# Editing a minibinder against a gammaproteobacterial AAA family ATPase

The target is an AAA family ATPase from Gammaproteobacteria, possibly a single domain of it.

Target sequence: MILAQEYEEVIDAIKKHLYPRRKYLIAIDGYPGTGKSSLSRFLAFKLEMPAIETDLLRVLEEEQPSYRLGELRNLIQSRHDQNRPVIVEGIFTLDTLDKIGLVPDYLIYVDNSEANCGYSLRHSMPEYLEKYKPHVLASYVCNTDFIKM

Starting binder: SEEELENEKKIAELIRKLMKEANEEVKEGKGSPKDVAKKVVDEVFDEAREKGVSKNKTSRLFTKVAREARKEGYDKELIEKTAVKALLLRIS

The two are predicted to dock like this:
Amino acid sequence: MILAQEYEEVIDAIKKHLYPRRKYLIAIDGYPGTGKSSLSRFLAFKLEMPAIETDLLRVLEEEQPSYRLGELRNLIQSRHDQNRPVIVEGIFTLDTLDKIGLVPDYLIYVDNSEANCGYSLRHSMPEYLEKYKPHVLASYVCNTDFIKM
Amino acid sequence: SEEELENEKKIAELIRKLMKEANEEVKEGKGSPKDVAKKVVDEVFDEAREKGVSKNKTSRLFTKVAREARKEGYDKELIEKTAVKALLLRIS
Repeated sequence: MILAQEYEEVIDAIKKHLYPRRKYLIAIDGYPGTGKSSLSRFLAFKLEMPAIETDLLRVLEEEQPSYRLGELRNLIQSRHDQNRPVIVEGIFTLDTLDKIGLVPDYLIYVDNSEANCGYSLRHSMPEYLEKYKPHVLASYVCNTDFIKM
Repeated sequence: SEEELENEKKIAELIRKLMKEANEEVKEGKGSPKDVAKKVVDEVFDEAREKGVSKNKTSRLFTKVAREARKEGYDKELIEKTAVKALLLRIS
């Protein structure tokens, strides 16, 4: 697990919304390889809550990323039915949540100066950013330049 | 270095100045958010290059100022067009 002041600062910013525990949807978004999963695992450990890594729900036969939305919805609903928080992490996270009728209560955008979406996402990533503007709408922008890509 | 920090401050102030002027222009109906956003981003990135402020730092300054402008109620499309364009220029 990566230990960093930048991650502790995210904890400091978000914990006031989680104590006492409540129904709460935290989204972590950013380009591939920016350290989203690392941050997600750190938060899950420190805040003692599950994190859903959407990559595990990906439909692998598709040219562009798509997800098993019913399974995602059920995982989130299982937590929220018990009035407990949950983290969802991935690329295109706002689009994925929008497709199941959800808006995050707290959005963390993970930014790395060496971020790259690669050739396969060269059209879809700009379209996503134009539609959802996650770096503008984020509740918190986490800089991960301490992680060399 | 002190020079690098000073140049970053100058770029941030330039962004704030141009965004304020752009917001006034858009709210008065004197320019489209899309066209005005392009001019702001292009002018800022040109000045940043001249001052030796990297594309990465310039884009981050844009994100910071755009988020401040959002809290102050600036035109939504202007904010979004500038911040998205600035992010895309960093990684293109």

Every structure and every effect on binding described here comes from computation, not experiment.

## R67H

Problem: Binder Arg67, in helix 3, hydrogen-bonds to the backbone of target His135, Val136 and Ala138 and packs against Val136 and Val141. What does histidine do here?

Solution: The edit is predicted to be tolerated, and the starting design remains the parent, the best so far. His67 keeps only the His135 bond and Val141 contact. Binder Arg70 gains a bond to the target's Val136 backbone, which may compensate.

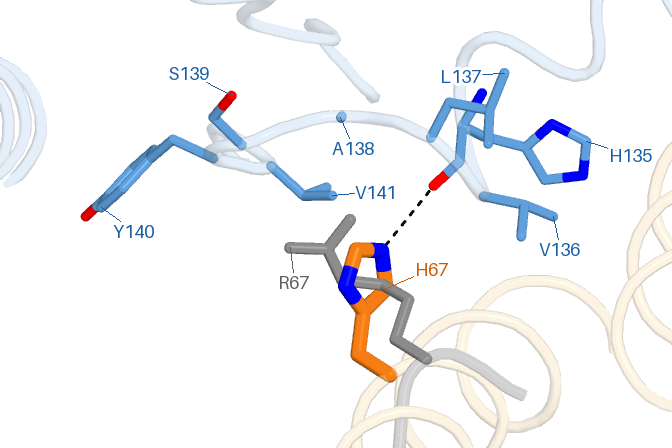
R67H beside target His135 to Val141, with the old side chain gray, the new one orange and target residues blue. These views use one predicted model apiece and draw its polar contacts as dashes; the text counts only contacts that most of the models share.

## R90Y

Problem: Binder Arg90, in helix 4, forms a salt bridge with target Asp111. How does tyrosine compare?

Solution: The mutant ranks far lower and is dropped. No reliable bound arrangement emerges, but a neutral ring cannot form a salt bridge, which is the likely cost.

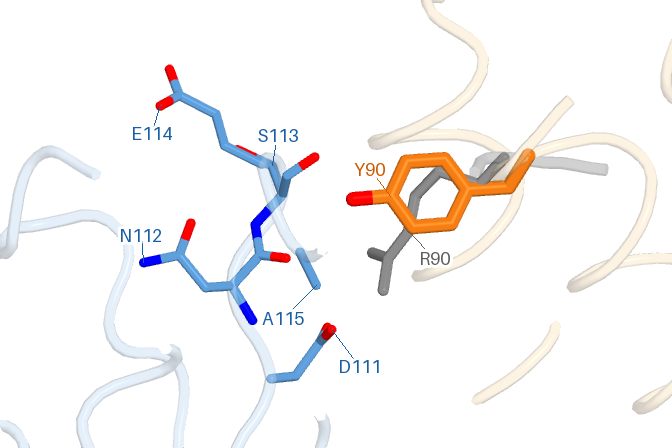
R90Y laid onto the parent's pose, near target Asp111 to Ala115.

## R67Q

Problem: What if binder Arg67, which bonds to the backbone of target His135, Val136 and Ala138, becomes glutamine?

Solution: Predicted affinity is higher, and this mutant becomes the parent. Gln67 retains the His135 and Val136 bonds and the Val141 contact, while binder Asn56 and Lys57 gain contacts with target Asn116 and Ser113, respectively. Backbone hydrogen bonds need no charge, and a flexible amide may fit better than long arginine or rigid histidine.

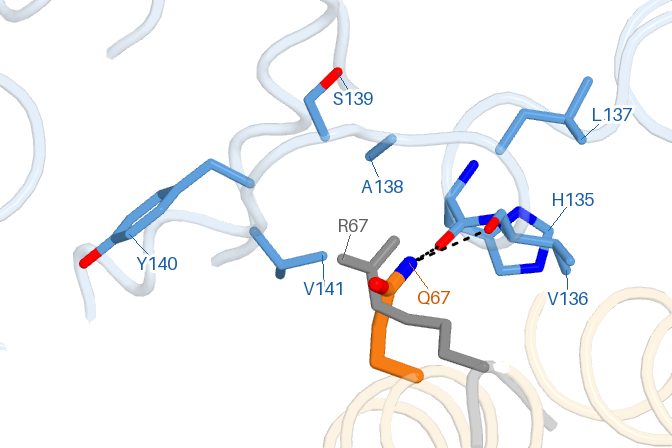
R67Q beside target His135 to Val141.

## K57S

Problem: Binder Lys57, in helix 3, rests against target Ser113. What follows from shortening it to serine?

Solution: The predicted effect is strongly negative, so Lys57 stays. The mutant has no dependable docked model. Serine probably lacks the reach, though this modest contact hardly explains so large a drop.

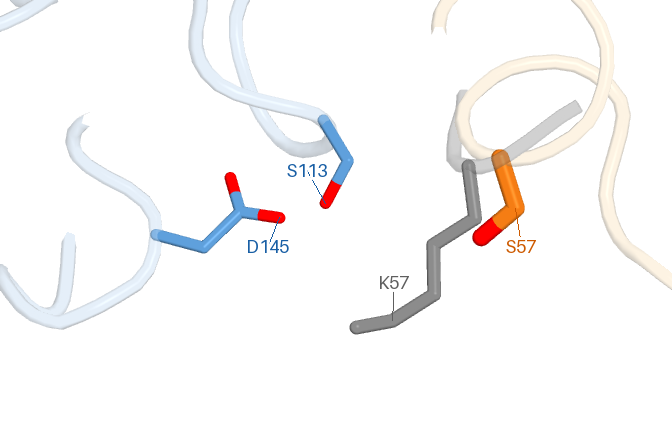
K57S with target Ser113 and Asp145.

## L88V

Problem: Binder Leu88, in helix 4, packs against target Pro126 and Leu129. How does the smaller valine fare?

Solution: It is predicted to bind much worse and is discarded. Its placement on the target is uncertain. Valine may fall short of this nonpolar patch, and its branching near the backbone suits helices less well.

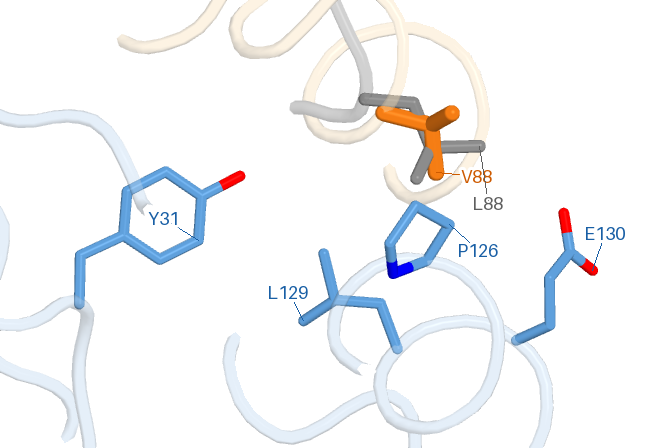
L88V with target Tyr31, Pro126, Leu129 and Glu130.

## L88E

Problem: What happens when glutamate replaces binder Leu88 against target Pro126 and Leu129?

Solution: The edit is predicted to be very damaging, and the parent stands. Again the binder cannot be placed with confidence. A carboxylate probably suits neither the nonpolar patch nor nearby target Glu130; together with valine, this suggests that both size and hydrophobicity matter.

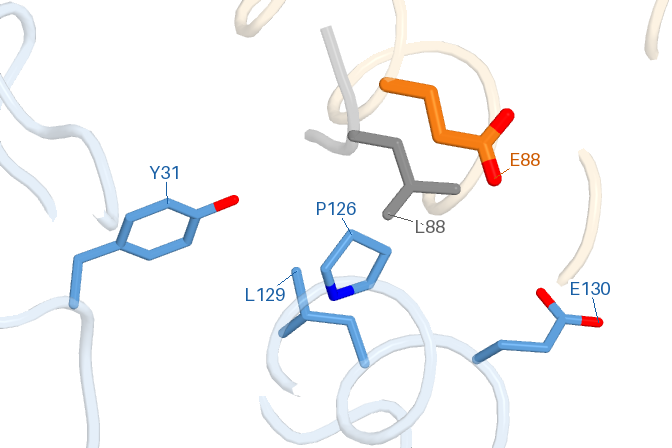
L88E with target Tyr31, Pro126, Leu129 and Glu130.

## R70K

Problem: In the parent, binder Arg70 of helix 3 bonds to the backbone of target Val136, Leu137 and Ala138 and leans on Leu137. What does lysine change?

Solution: The mutant ranks higher and takes over as parent. Lys70 keeps the Val136 and Ala138 bonds but leaves Leu137, and binder Leu88 gains contact with target Glu130. A compact amino group may sit more easily against this backbone, although the contacts alone do not explain the gain.

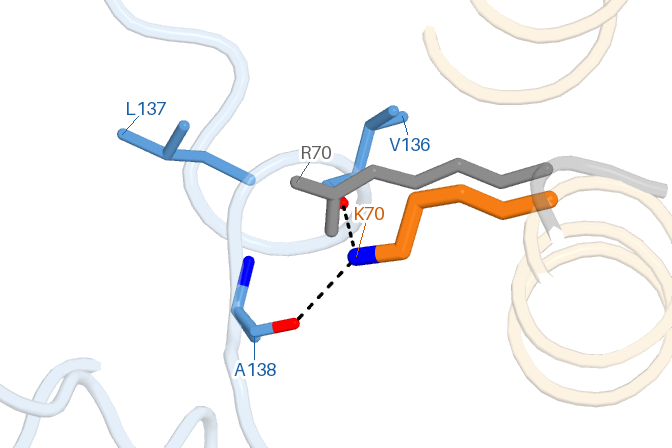
R70K with target Val136, Leu137 and Ala138.

## V84A

Problem: Binder Val84, in helix 4, lies against target Glu130 and Lys133. What is the effect of alanine?

Solution: Predicted affinity is far lower, so valine is kept. No trustworthy complex is obtained. A lone methyl group probably leaves a gap beside the aliphatic stems of those target side chains.

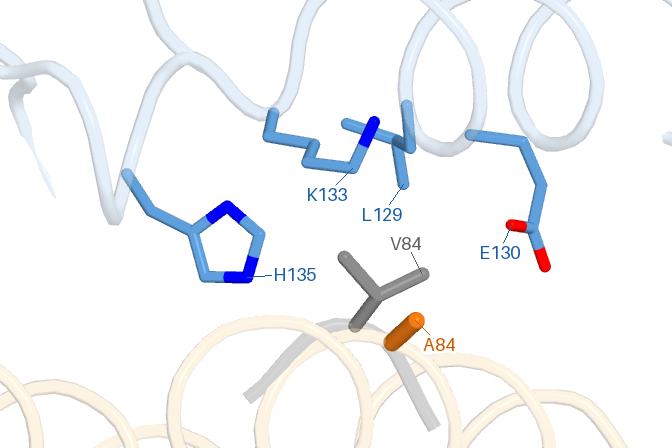
V84A laid onto the parent's pose, near target Leu129, Glu130, Lys133 and His135.

## K70W

Problem: Binder Lys70 hydrogen-bonds to the backbone of target Val136 and Ala138. How does tryptophan perform instead?

Solution: The mutant is predicted to bind worse and is set aside. Trp70 packs against target Lys133, Val136 and Leu137 but loses the backbone bonds, and binder Asn56 and Arg60 lose their bonds to target Ser113. Added packing apparently cannot replace the hydrogen bonds that lysine and arginine both offer.

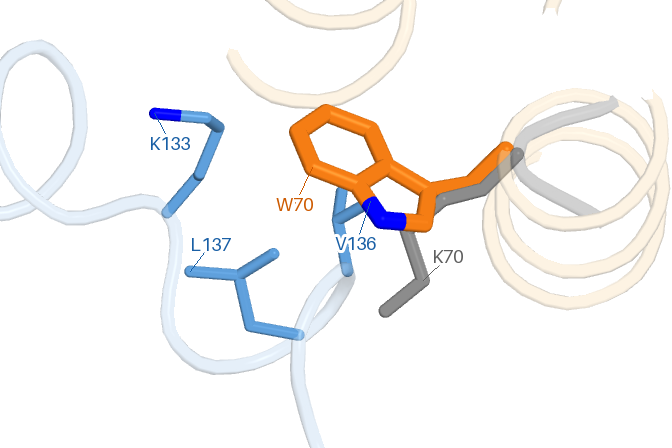
K70W with target Lys133, Val136 and Leu137, the old binder laid onto the new pose.

## R60Q

Problem: Binder Arg60, in helix 3, touches target Asp111 and Asn143, hydrogen-bonds to Ser113 and forms a salt bridge with Asp145. What does glutamine bring?

Solution: The predicted effect is positive, making this the new parent. Gln60 packs on Asp111 and hydrogen-bonds to Asp145, while binder Lys57 takes over the Asp145 salt bridge. The smaller, neutral donor may make room for that lysine, letting both engage the acid.

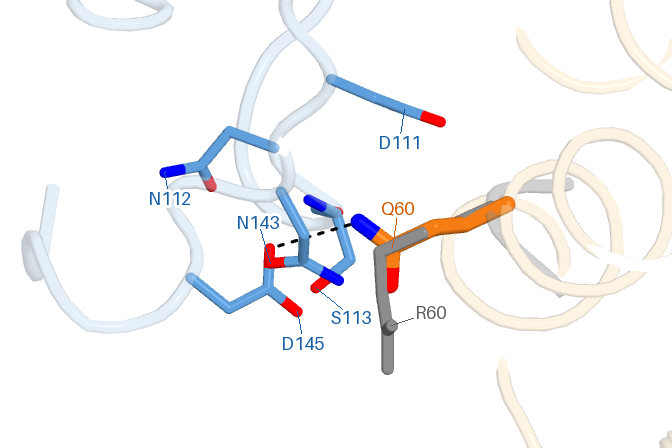
R60Q with target Asp111, Asn112, Ser113, Asn143 and Asp145.

## L87Y

Problem: Binder Leu87, in helix 4, sits against target Tyr31, Leu129 and His135. What comes of tyrosine here?

Solution: The mutant ranks about level, and the parent is unchanged. Tyr87 keeps those contacts and adds hydrogen bonds to target Tyr109 and Asp111, while binder Arg90 loses contact with target Tyr31. That loss, or the cost of stripping water from polar groups, may cancel the new bonds.

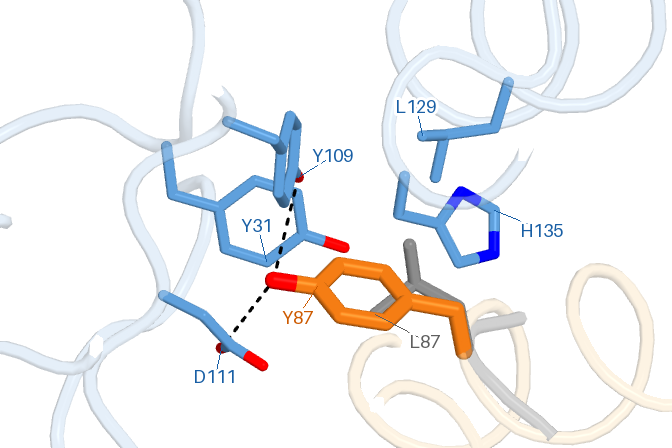
L87Y with target Tyr31, Tyr109, Asp111, Leu129 and His135.

## Q60D

Problem: Binder Gln60 packs on target Asp111 and hydrogen-bonds to Asp145. How does aspartate behave there?

Solution: The predicted effect is severely negative, so Gln60 remains. The bound position is left unresolved. Unlike glutamine or arginine, a charged aspartate cannot donate a side-chain hydrogen bond, and it is probably repelled by the target's aspartates.

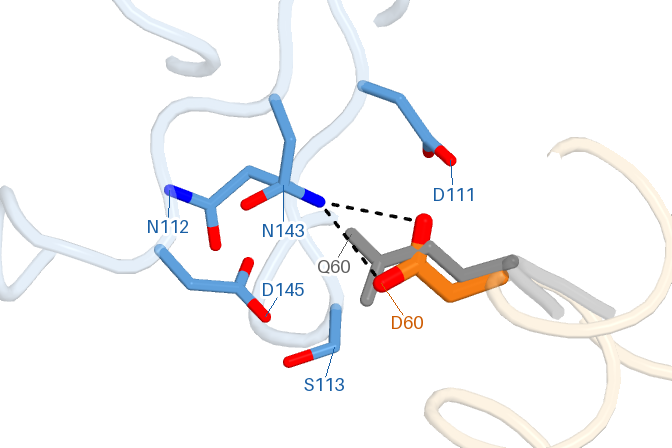
Q60D with target Asp111, Asn112, Ser113, Asn143 and Asp145.

## V84I

Problem: What does enlarging binder Val84 to isoleucine do to its packing against target Glu130 and Lys133?

Solution: It ranks lower and is not adopted. Ile84 touches the same residues, so the contacts offer no explanation. Since alanine also fares poorly, the space may be best matched to valine.

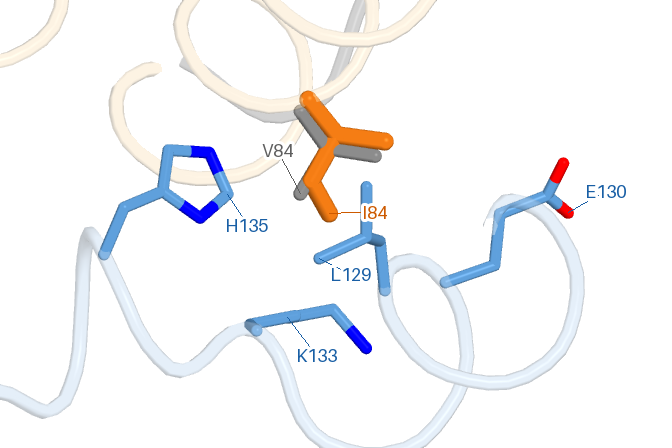
V84I with target Leu129, Glu130, Lys133 and His135.

## I91L

Problem: Binder Ile91, in helix 4, nestles against target Tyr31, Cys117, Met125 and Pro126. How does its isomer leucine compare?

Solution: Predicted affinity is essentially unchanged, and isoleucine stays. Leu91 loses Met125 but keeps the rest, suggesting that this nonpolar patch accepts either shape.

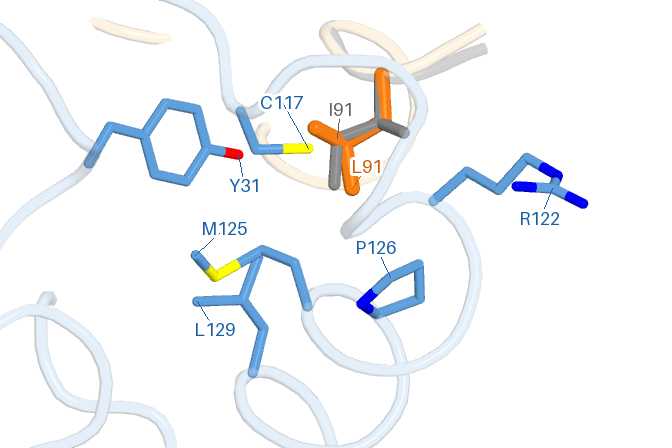
I91L with target Tyr31, Cys117, Arg122, Met125, Pro126 and Leu129.

## A83S

Problem: Binder Ala83, in helix 4, hydrogen-bonds through its backbone to target His135. What difference does serine make?

Solution: The edit is predicted to be tolerated but is not carried forward. Ser83 also bonds to His135, so it probably just exchanges one polar contact for another.

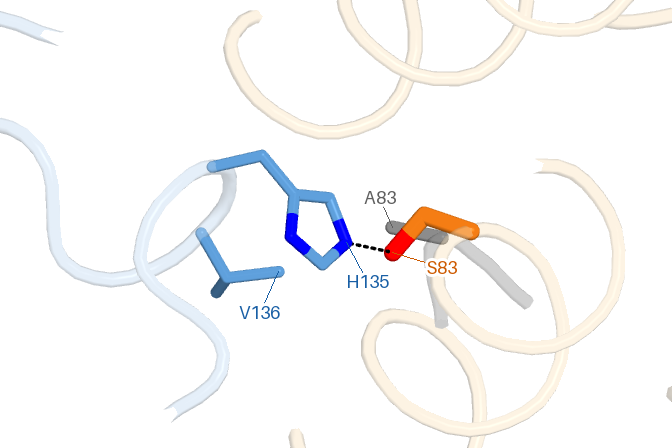
A83S with target His135 and Val136.

## R90W

Problem: Binder Arg90 now packs on target Tyr31, pairs with Asp111 and bonds to the backbone of Asn112 and Ala115. What does tryptophan do in its place?

Solution: The mutant is predicted to bind far worse, and Arg90 is retained. Trp90 touches target Tyr31, Ala115 and Asn116 but forfeits the salt bridge and backbone bonds. As with tyrosine, an aromatic ring seems a poor substitute for a charged donor.

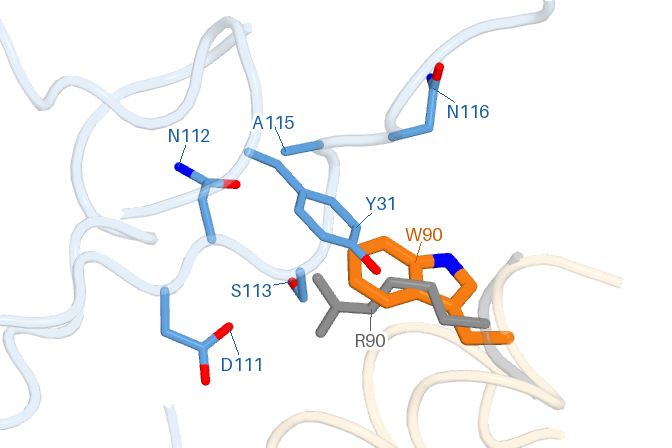
R90W with target Tyr31, Asp111, Asn112, Ser113, Ala115 and Asn116.

## The resulting design

The best design is R60Q/R67Q/R70K. It ranks far higher than the start, and its interface is predicted with confidence.

Final binder: SEEELENEKKIAELIRKLMKEANEEVKEGKGSPKDVAKKVVDEVFDEAREKGVSKNKTSQLFTKVAQEAKKEGYDKELIEKTAVKALLLRIS

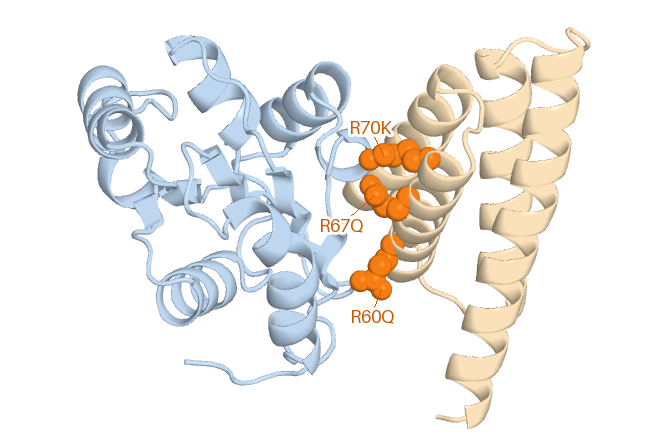
The final complex, with the target pale blue, the binder pale orange and the side chains that differ from the start as orange spheres.

## What the target wants

On binder helix 3, the predictions favor flexible hydrogen-bond donors, not necessarily arginine. Gln67 and Lys70 meet the target backbone from His135 to Ala138, while Gln60 and Lys57 engage target Asp145.

On helix 4, they favor Arg90 against target Asp111 and the neighboring backbone, backed by well-fitted nonpolar side chains: Val84 against target Glu130 and Lys133, and Leu88 against Pro126 and Leu129. There is latitude at binder positions 83 (alanine or serine), 87 (leucine or tyrosine) and 91 (isoleucine or leucine).

The predictions argue against acidic residues at binder positions 60 and 88, aromatic rings at 70 and 90, shortening Lys57 or Leu88, and either shrinking or enlarging Val84.